# Tuning a nanobody against a nucleotidyl transferase domain

The surface this nanobody covers is one face of a helix, with exposed aromatic and aliphatic side chains flanked by charges, together with the loop that follows it and a strand bordered by acidic residues. It belongs to a polymerase nucleotidyl transferase domain-containing protein from unclassified Methanosarcinales. All structures and effects on binding here are a prediction model's presumably reasonable guesses, and none has been measured.

Target sequence: MGKERSKLIKSLKEFKDIICQKYDIKEVILFGSQVSGTADEESDVDLIVVGDEFKDKSPLKRPFELYLEWTMDYPVDFLCYTPEEFEEKRNEISIVRHAIHEGIAI

Starting nanobody: QVQLVESGGGLVQAGGSLRLSCAASGFTFNVYANRWYRQAPGKEREWVAAIFPDDDDIYYADSVKGRFTISRDNAKNTVYLQMNSLKPEDTAVYYCNVLRKLGRRKTRQYWGQGTQVTVSA

Computed backbone of the complex, before any changes:
């Protein structure tokens, strides 16, 4: 459990480094089953990604470049927000507020 | 079972062209994206080209823009990579990749076995 999560977090830090170099990305937060301790090999990696990269992109298209950079053997979900949207969601009852309190900043 | 089979690789002189094909079998619907990656010896695998839904969402790596063209034929369940003006730096194993939706927001990727492209000077 701890060893597998540490390996995942190391890989996620490498992923964050890549996307921050290529795209206007500010924050990456791991949340969901990988944090709560209920994950197995089939579990999603749930990521909140924050950046100005997403300005003027529809929610459907926001994760496209992130998927191009994702080559790990985990299924992944990206929740993509601009910094302004992230701040707004942080101040509401939301998945973002939950992830800030319960998740792992990468 | 989902299977992706690449073909069309080979040895070609610099400046030449190759057309890669990726034939898919064992899956039917909910293709989120079709992608091509490549990996040269001793290097990390890198994306080359991708199509996302609506065909107008096409992406190319900077290193191949203007030289490579990705396309798909939905009737044949086949994706192509037309590679023109090939350079020795394009030498790599080329992999096709499919992203599928398995749920509302869940995607899963599937990889082919790869086809070798070698570009000689």
């Amino acid at each position: 459990m701890g060893k597998e999560r540490s390996k995942l977090i190391k890989s996620l830090k490498e992923f964050k480094d890549i996307i921050c170099q290529k795209y206007d990305i500010k924050e990456v937060i791991l949340f969901g089953s990988q944090v709560s301790g209920t994950a197995d090999e089939e579990s999603d990696v749930d990521l909140i990604v924050v950046g100005d990269e997403f300005k003027d992109k529809s929610p459907l298209k926001r994760p496209f470049e992130l998927y191009l950079e994702w080559t790990m053997d985990y299924p992944v979900d990206f929740l993509c927000y601009t910094p302004e949207e992230f701040e707004e969601k942080r101040n509401e009852i939301s998945i973002v507020r939950h992830a800030i309190h319960e998740g792992i900043a990468i | 079972q989902v299977q992706l089979v690449e073909s069309g690789g080979g040895l070609v002189q610099a400046g030449g062209s190759l057309r890669l094909s990726c034939a898919a079998s064992g899956f039917t619907f909910n293709v989120y994206a079709n992608r091509w990656y490549r990996q040269a010896p001793g290097k990390e695998r890198e994306w080359v080209a991708a199509i996302f839904p609506d065909d107008d969402d096409i992406y190319y790596a900077d290193s191949v823009k203007g030289r490579f063209t990705i396309s798909r034929d939905n009737a044949k369940n086949t994706v192509y990579l037309q590679m023109n003006s090939l350079k020795p730096e394009d030498t790599a194993v080329y992999y096709c990749n499919v992203l599928r939706k398995l749920g509302r927001r869940k995607t899963r990727q599937y990889w082919g076995q790869g086809t070798q492209v070698t570009v000689s000077a």

Numbering is sequential along each chain and follows no antibody scheme. In the starting model, binder Y32, W47, F52, Y59 and L99 surround F64, Y67 and L68 of the target helix. Binder R35 and Y37 hydrogen-bond to that helix's backbone, while CDR3 reaches the strand at target V76. Each trial mutates the running best, initially this starting design, and is ranked against it.

## Trial 1: Y32K + R35H + D57W

In CDR1, Y32 rests against target F64 and Y67, while R35 touches target L68 and hydrogen-bonds to the Y67 backbone. In CDR2, D57 lies against target F64 and forms a salt bridge with K61.

The variant ranks far worse and is dropped. It cannot be placed reliably on the target, so the cost of each mutation is unknown, although all three disturb residues facing the helix.

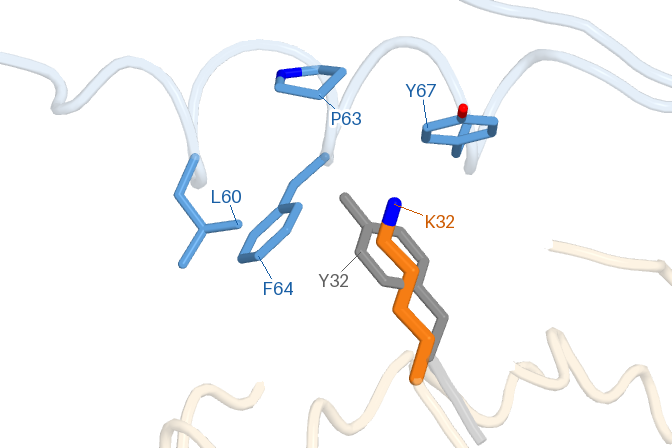
Y32K near target L60, P63, F64 and Y67, with the variant laid onto the earlier pose (old side chain gray, new one orange, target residues blue). Throughout, dashed lines are the polar contacts of just the one model drawn; the text counts only contacts that most of the models share.

## Trial 2: R35N + Y59M

Asparagine shortens R35, which reaches the target's Y67 backbone, and methionine replaces the CDR2 tyrosine spanning target F64, E65 and L68.

The pair ranks about the same and is not kept. The nanobody shifts: N35 only grazes target F64 and L68, M59 leans on F64, and binder Y37 and W47 lose their hydrogen bonds. New bonds from binder Y32 to the target backbone at L60 and F64 may compensate.

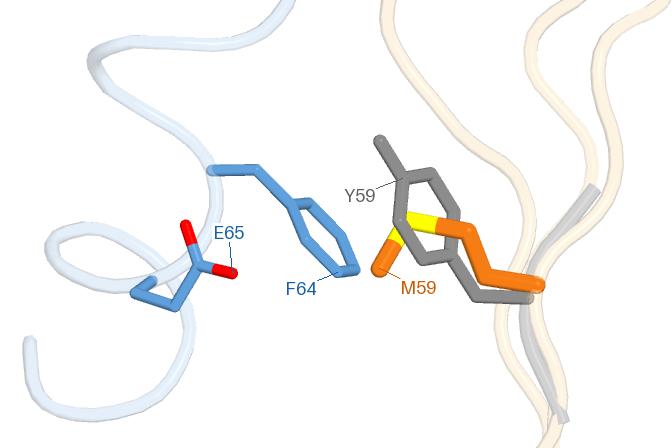
Y59M beside target F64 and E65, with the old binder laid onto the new pose.

## Trial 3: Y32F + F52S

Y32, against target F64 and Y67, loses its hydroxyl. F52 in CDR2, against target F64 and L68, loses its whole ring.

This ranks far worse, and the starting design stays. No dependable pose emerges. I suspect serine leaves the hydrophobic helix face poorly covered, but Y32F could contribute.

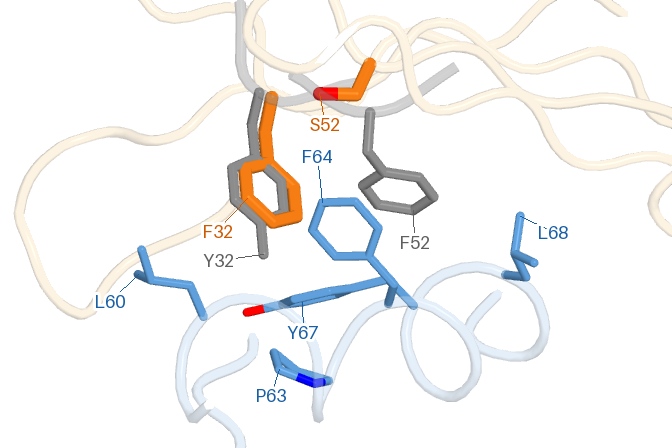
Y32F and F52S with target L60, P63, F64, Y67 and L68.

## Trial 4: P53Y + Y59T + R105Y

P53 in CDR2 has no consistent target contact, Y59 covers target F64, E65 and L68, and R105 in CDR3 just brushes target D77.

The combination ranks far worse and is discarded. With its placement uncertain, there are no new contacts to read. Threonine may be too short to stand in for Y59, or the added tyrosines may fit badly.

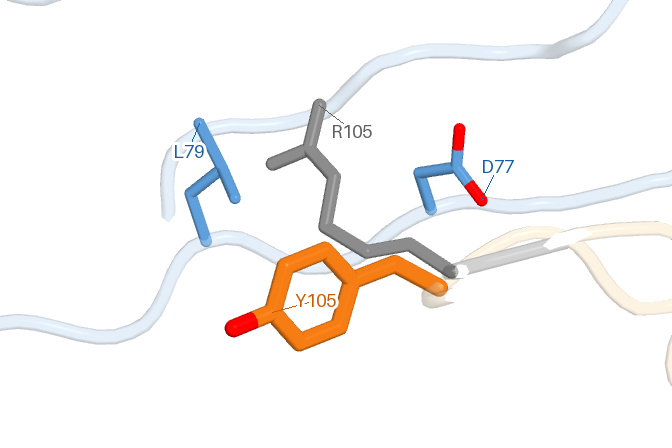
R105Y near target D77 and L79.

## Trial 5: R35Y + R108V

Two binder arginines change. R35 bonds to the target's Y67 backbone and touches L68, and R108 in CDR3 forms a salt bridge with target E42.

The result ranks far worse, lacks a reliable pose and is set aside. A rigid ring at position 35 might crowd the helix, though its effect cannot be separated from that of R108V.

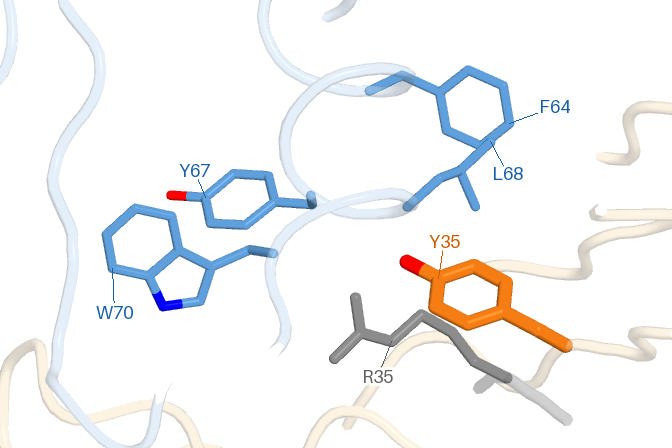
R35Y among target F64, Y67, L68 and W70.

## Trial 6: D57G + R108S

Both mutations replace a charged binder residue with a small one: D57 pairs with target K61 and touches F64, and R108 pairs with target E42.

The variant ranks worse and is not kept. G57 barely reaches target F64, and S108 only skims target P75. Losing the salt bridges with little in their place probably outweighs gains elsewhere, such as binder D56 meeting target K61.

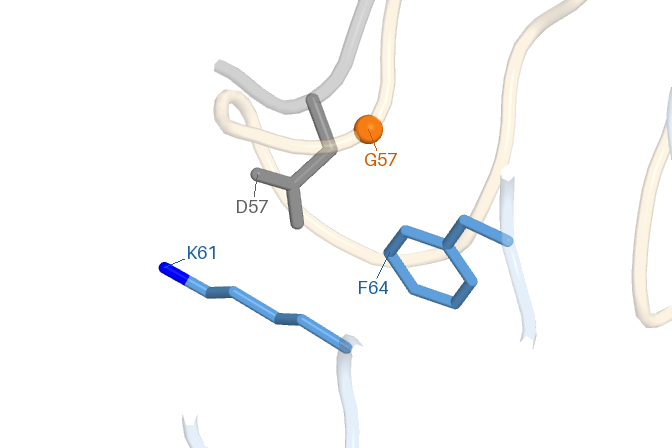
D57G beside target K61 and F64.

## Trial 7: K106V + R108I

Two basic CDR3 residues become branched and hydrophobic. K106 makes only glancing contact with target E42 and D44, while R108 has its salt bridge to E42.

This ranks better and becomes the running best. V106 sits against target Y67 and makes a backbone-to-backbone hydrogen bond with V76, and I108 meets target T71. The loop rearranges: binder T107 and Q109 lose their bonds to the target backbone, R104 gains a salt bridge to target D77, and R105 settles against target D44. Binder R35 also reaches the target's W70 backbone. Beta-branched residues favor an extended chain, which may help CDR3 lie along the target strand.

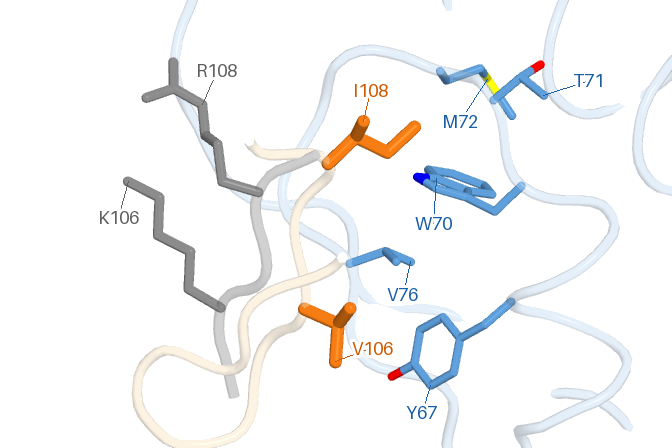
K106V and R108I with target Y67, W70, T71, M72 and V76, the old binder laid onto the new pose.

## Trial 8: R105F + T107V

R105 now lies along target P75 and V76 and forms salt bridges with D44 and D46. Nearby in CDR3, T107 rests on target P75.

The pair ranks far worse and is dropped. F105 touches target D44 and D77 without any charge pairing, V107 only grazes target P75 and V76, and binder F52 comes off target L68. The loop may be less well seated, but these contacts do not clearly explain so large a fall.

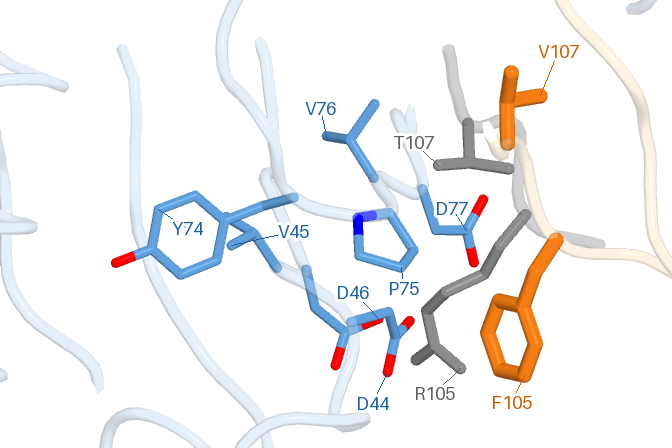
R105F and T107V with target D44, V45, D46 and Y74 through D77.

## Trial 9: F52L + R104K

Both mutations look conservative. F52 covers target F64 and L68, and R104 in CDR3 forms salt bridges with target D46 and D77.

Together they rank far worse, leaving the running best unchanged. The model finds no trustworthy pose. Leucine may be a poor substitute for a flat ring against the helix, though the lysine could share the blame.

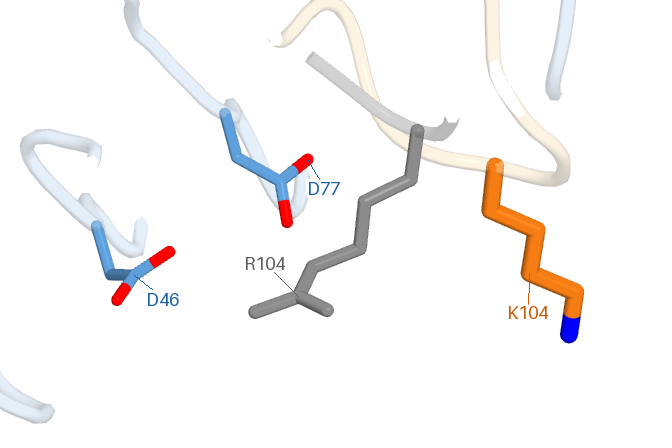
R104K near target D46 and D77.

## Trial 10: N34T + R104V

N34 in CDR1 makes no lasting target contact, while R104 pairs with target D46 and D77.

The ranking is essentially unchanged, and neither mutation is carried forward. T34 still has no steady partner, V104 keeps contact with target D77, and binder F52 gains target Y67. The salt bridges at 104 seem dispensable, perhaps because water competes for those charges.

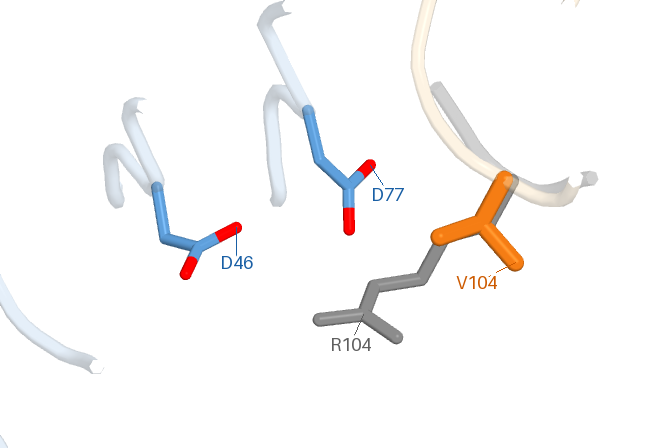
R104V near target D46 and D77.

## Trial 11: Y59I + R104K

Isoleucine replaces the ring lying across target F64, E65 and L68, and lysine replaces the arginine paired with target D46 and D77.

This ranks worse and is discarded. I59 keeps target F64 and L68 but loses E65. K104 only brushes target Y67, V76 and D77, and neighboring binder R105 loses its hold on target D46 and V76. Reduced helix coverage and a loosened CDR3 could both contribute.

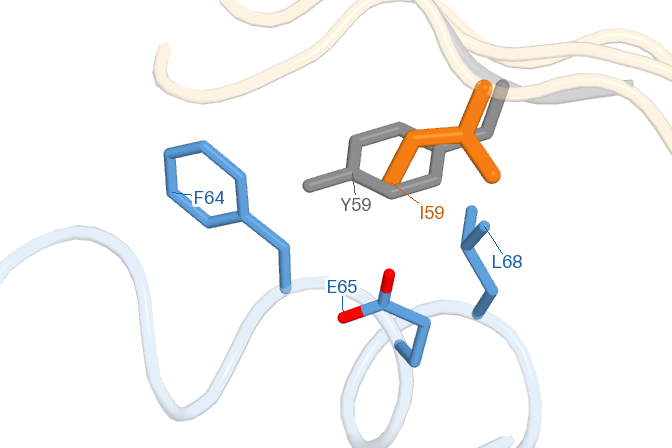
Y59I beside target F64, E65 and L68.

## Trial 12: P53S + D54I + L99M

Neither P53 nor D54 in CDR2 touches the target consistently. L99 in CDR3 leans on target Y67.

The trio ranks better and becomes the running best. I54 reaches target F64, M99 keeps the contact with target Y67, and S53 remains without a steady partner. Binder F52 adds target Y67, and binder D55 gains a salt bridge to target K61. Isoleucine plausibly extends the hydrophobic cover over the helix, and removing the proline may let CDR2 adjust, but no single mutation can take the credit.

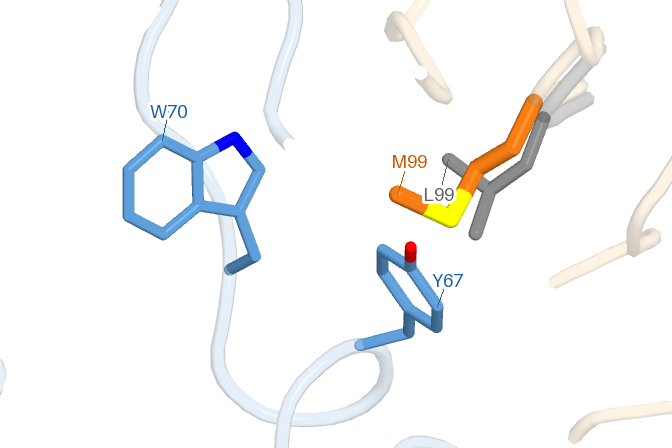
L99M beside target Y67 and W70.

## Trial 13: D55W + I108V

D55 in CDR2 pairs with target K61. I108, which here loses one methyl group, sits against target W70 and T71.

The variant ranks worse and is not kept. W55 lies against target L60 and K61 but cannot form the salt bridge, and V108 has no steady contact. Either the lost charge pairing or the shorter reach could be responsible.

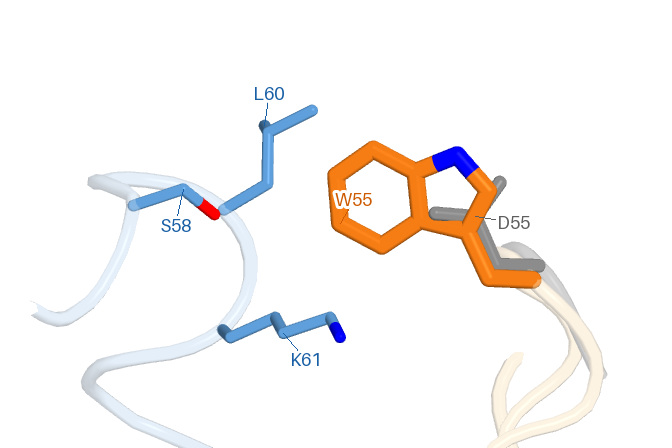
D55W near target S58, L60 and K61.

## Trial 14: K101R + I108G

K101 in CDR3 has no regular target partner, whereas I108 contacts target W70 and T71.

This pair ranks worse, so the running best stands. Neither new residue holds a target contact. Since position 101 keeps its charge and stays off the interface, removal of the isoleucine side chain is the likelier cause.

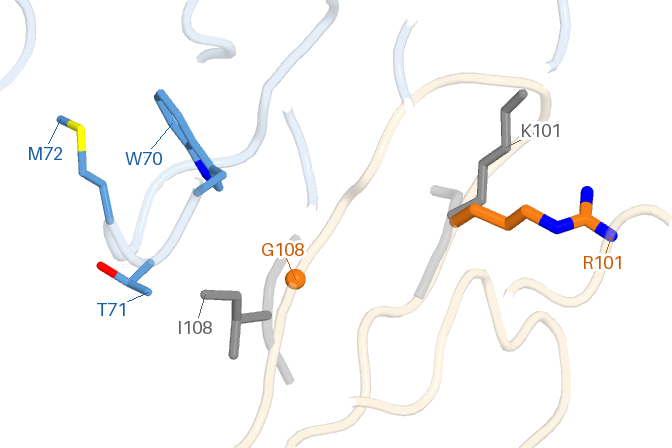
I108G and K101R with target W70, T71 and M72.

## Trial 15: Y32H + F52L + Y59W

Three binder aromatics facing the helix change. Y32 touches target Y67, F52 covers target F64, Y67 and L68, and Y59 spans target F64, E65 and L68.

The variant ranks far worse and is dropped. Its position on the target is unresolved. As in the earlier losses of the ring at 52, poorer helix coverage is a plausible cause, but again other mutations come with it.

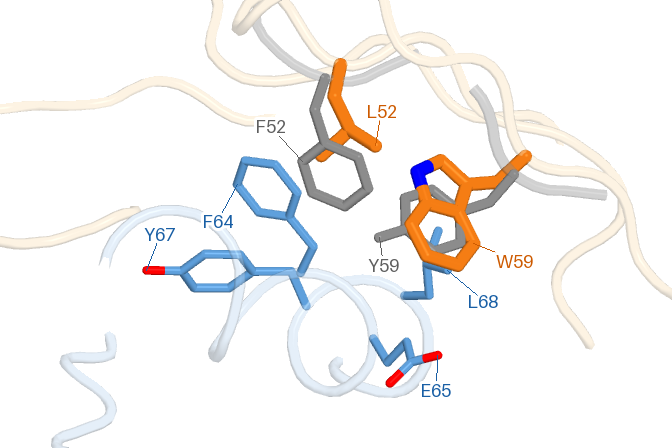
Y59W and F52L with target F64, E65, Y67 and L68.

## Trial 16: R35K + D57S + Y59D

R35 hydrogen-bonds to the target backbone at Y67 and W70. D57 pairs with target K61 and touches F64, and Y59 covers target F64, E65 and L68.

These mutations rank worse and are left behind. K35 keeps the bond to target Y67 but loses W70, whose backbone binder Q109 picks up. S57 only skims target F64, and D59 puts a negative charge close to target E65. That repulsion probably adds to the cost of the lost packing and salt bridge.

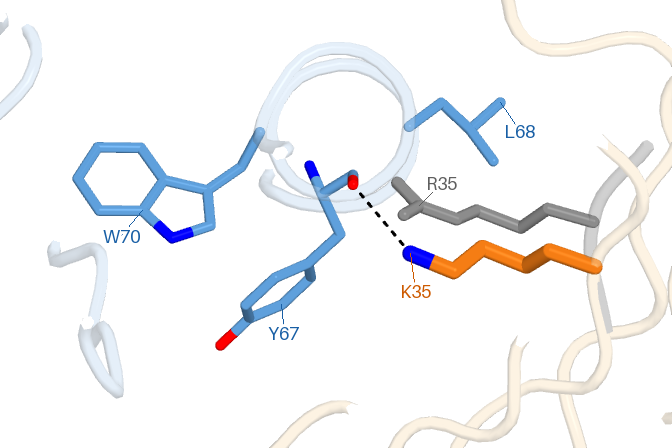
R35K beside target Y67, L68 and W70.

## Trial 17: I54L + T107I

I54 in CDR2 touches target F64, and T107 in CDR3 rests on target P75.

The variant ranks about level with the running best and does not replace it. L54 spreads over target L60, K61 and F64, while I107 meets target Y67 and pairs with the V76 backbone. Neighboring CDR3 residues find new contacts, but binder R105 loses its salt bridge to target D46. This looks like an exchange of one workable arrangement for another.

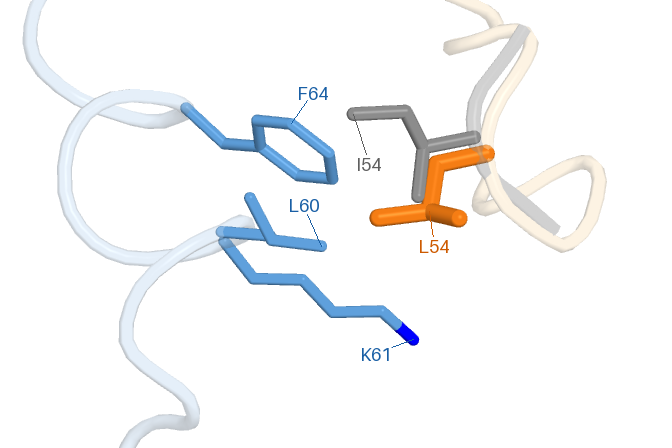
I54L near target L60, K61 and F64.

## Trial 18: R105F + V106I

R105 runs along target P75, V76 and D77, with salt bridges to D44 and D46. V106 touches target Y67 and pairs with the V76 backbone.

The two rank about the same as the running best, which stays. F105 covers much the same surface without salt bridges, and I106 preserves the valine's interactions. Surface coverage may therefore matter more than charge at 105. The fall in trial 8 likely depends on T107V or on that design's context, since R105F is tolerated here.

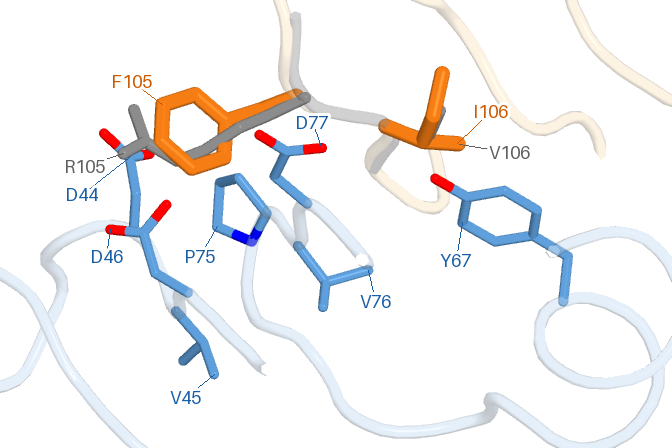
R105F and V106I with target D44, V45, D46, Y67, P75, V76 and D77.

## Trial 19: Y32R + F52W + Y59R

Arginines replace Y32, on target Y67, and Y59, on target F64, E65 and L68. Tryptophan enlarges F52, which covers target F64, Y67 and L68.

This ranks far worse and is discarded. W52 retains the same partners, and R59 touches target L68 and forms a salt bridge with E65. However, R32 has no steady contact, and binder R35 loses the target's W70 backbone. The new charge pair apparently cannot offset the lost tyrosine packing or possible crowding by tryptophan.

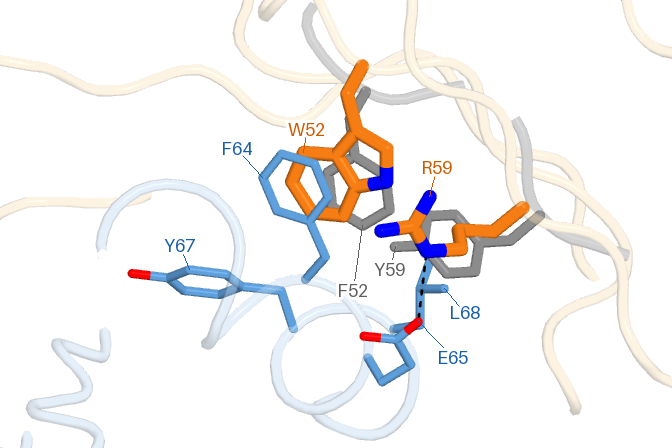
F52W and Y59R with target F64, E65, Y67 and L68.

## The final design: P53S + D54I + L99M + K106V + R108I

The overall best comes from trial 12 and includes the mutations of trial 7. It ranks far better than the start, and its interface is predicted with confidence.

Final sequence: QVQLVESGGGLVQAGGSLRLSCAASGFTFNVYANRWYRQAPGKEREWVAAIFSIDDDIYYADSVKGRFTISRDNAKNTVYLQMNSLKPEDTAVYYCNVMRKLGRRVTIQYWGQGTQVTVSA

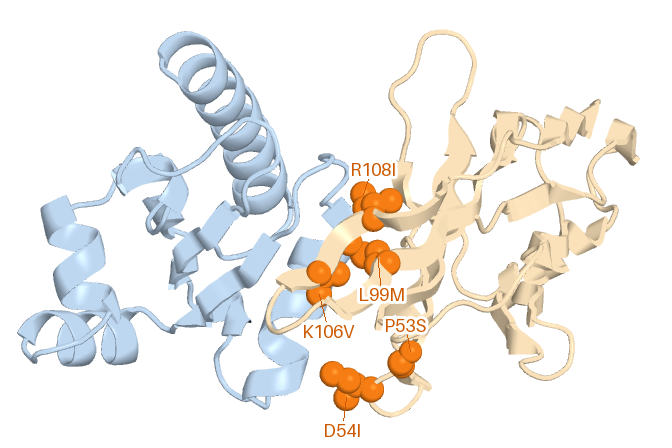
The final complex, with the target pale blue, the binder pale orange and side chains that differ from the start as orange spheres.

## What this target wants from a binder

The predictions favor broad hydrophobic cover over target F64, Y67 and L68, supplied by aromatics at binder positions 32, 52 and 59 and nonpolar side chains at 54 and 99. Every variant altering Y32 or F52 ranks far worse, although none changes either alone. Around this patch, the favored design has D55 and D57 facing target K61, R35 and Y37 bonding to the target backbone, and W47 meeting target L68 and E69.

In CDR3, the predictions favor valine or isoleucine at 106, with its backbone paired to target V76, and an isoleucine at 108 that reaches target W70 and T71. Arginines at 104 and 105 suit the acidic patch, but each can give way to a hydrophobic residue in at least one combination.

For predicted binding, avoid replacing several helix-facing residues at once, shrinking I108, removing the acids beside target K61, or placing an acid next to target E65. Both improvements include swapping a charged residue at the rim for a branched hydrophobic one that reaches the target, with the central aromatics left in place.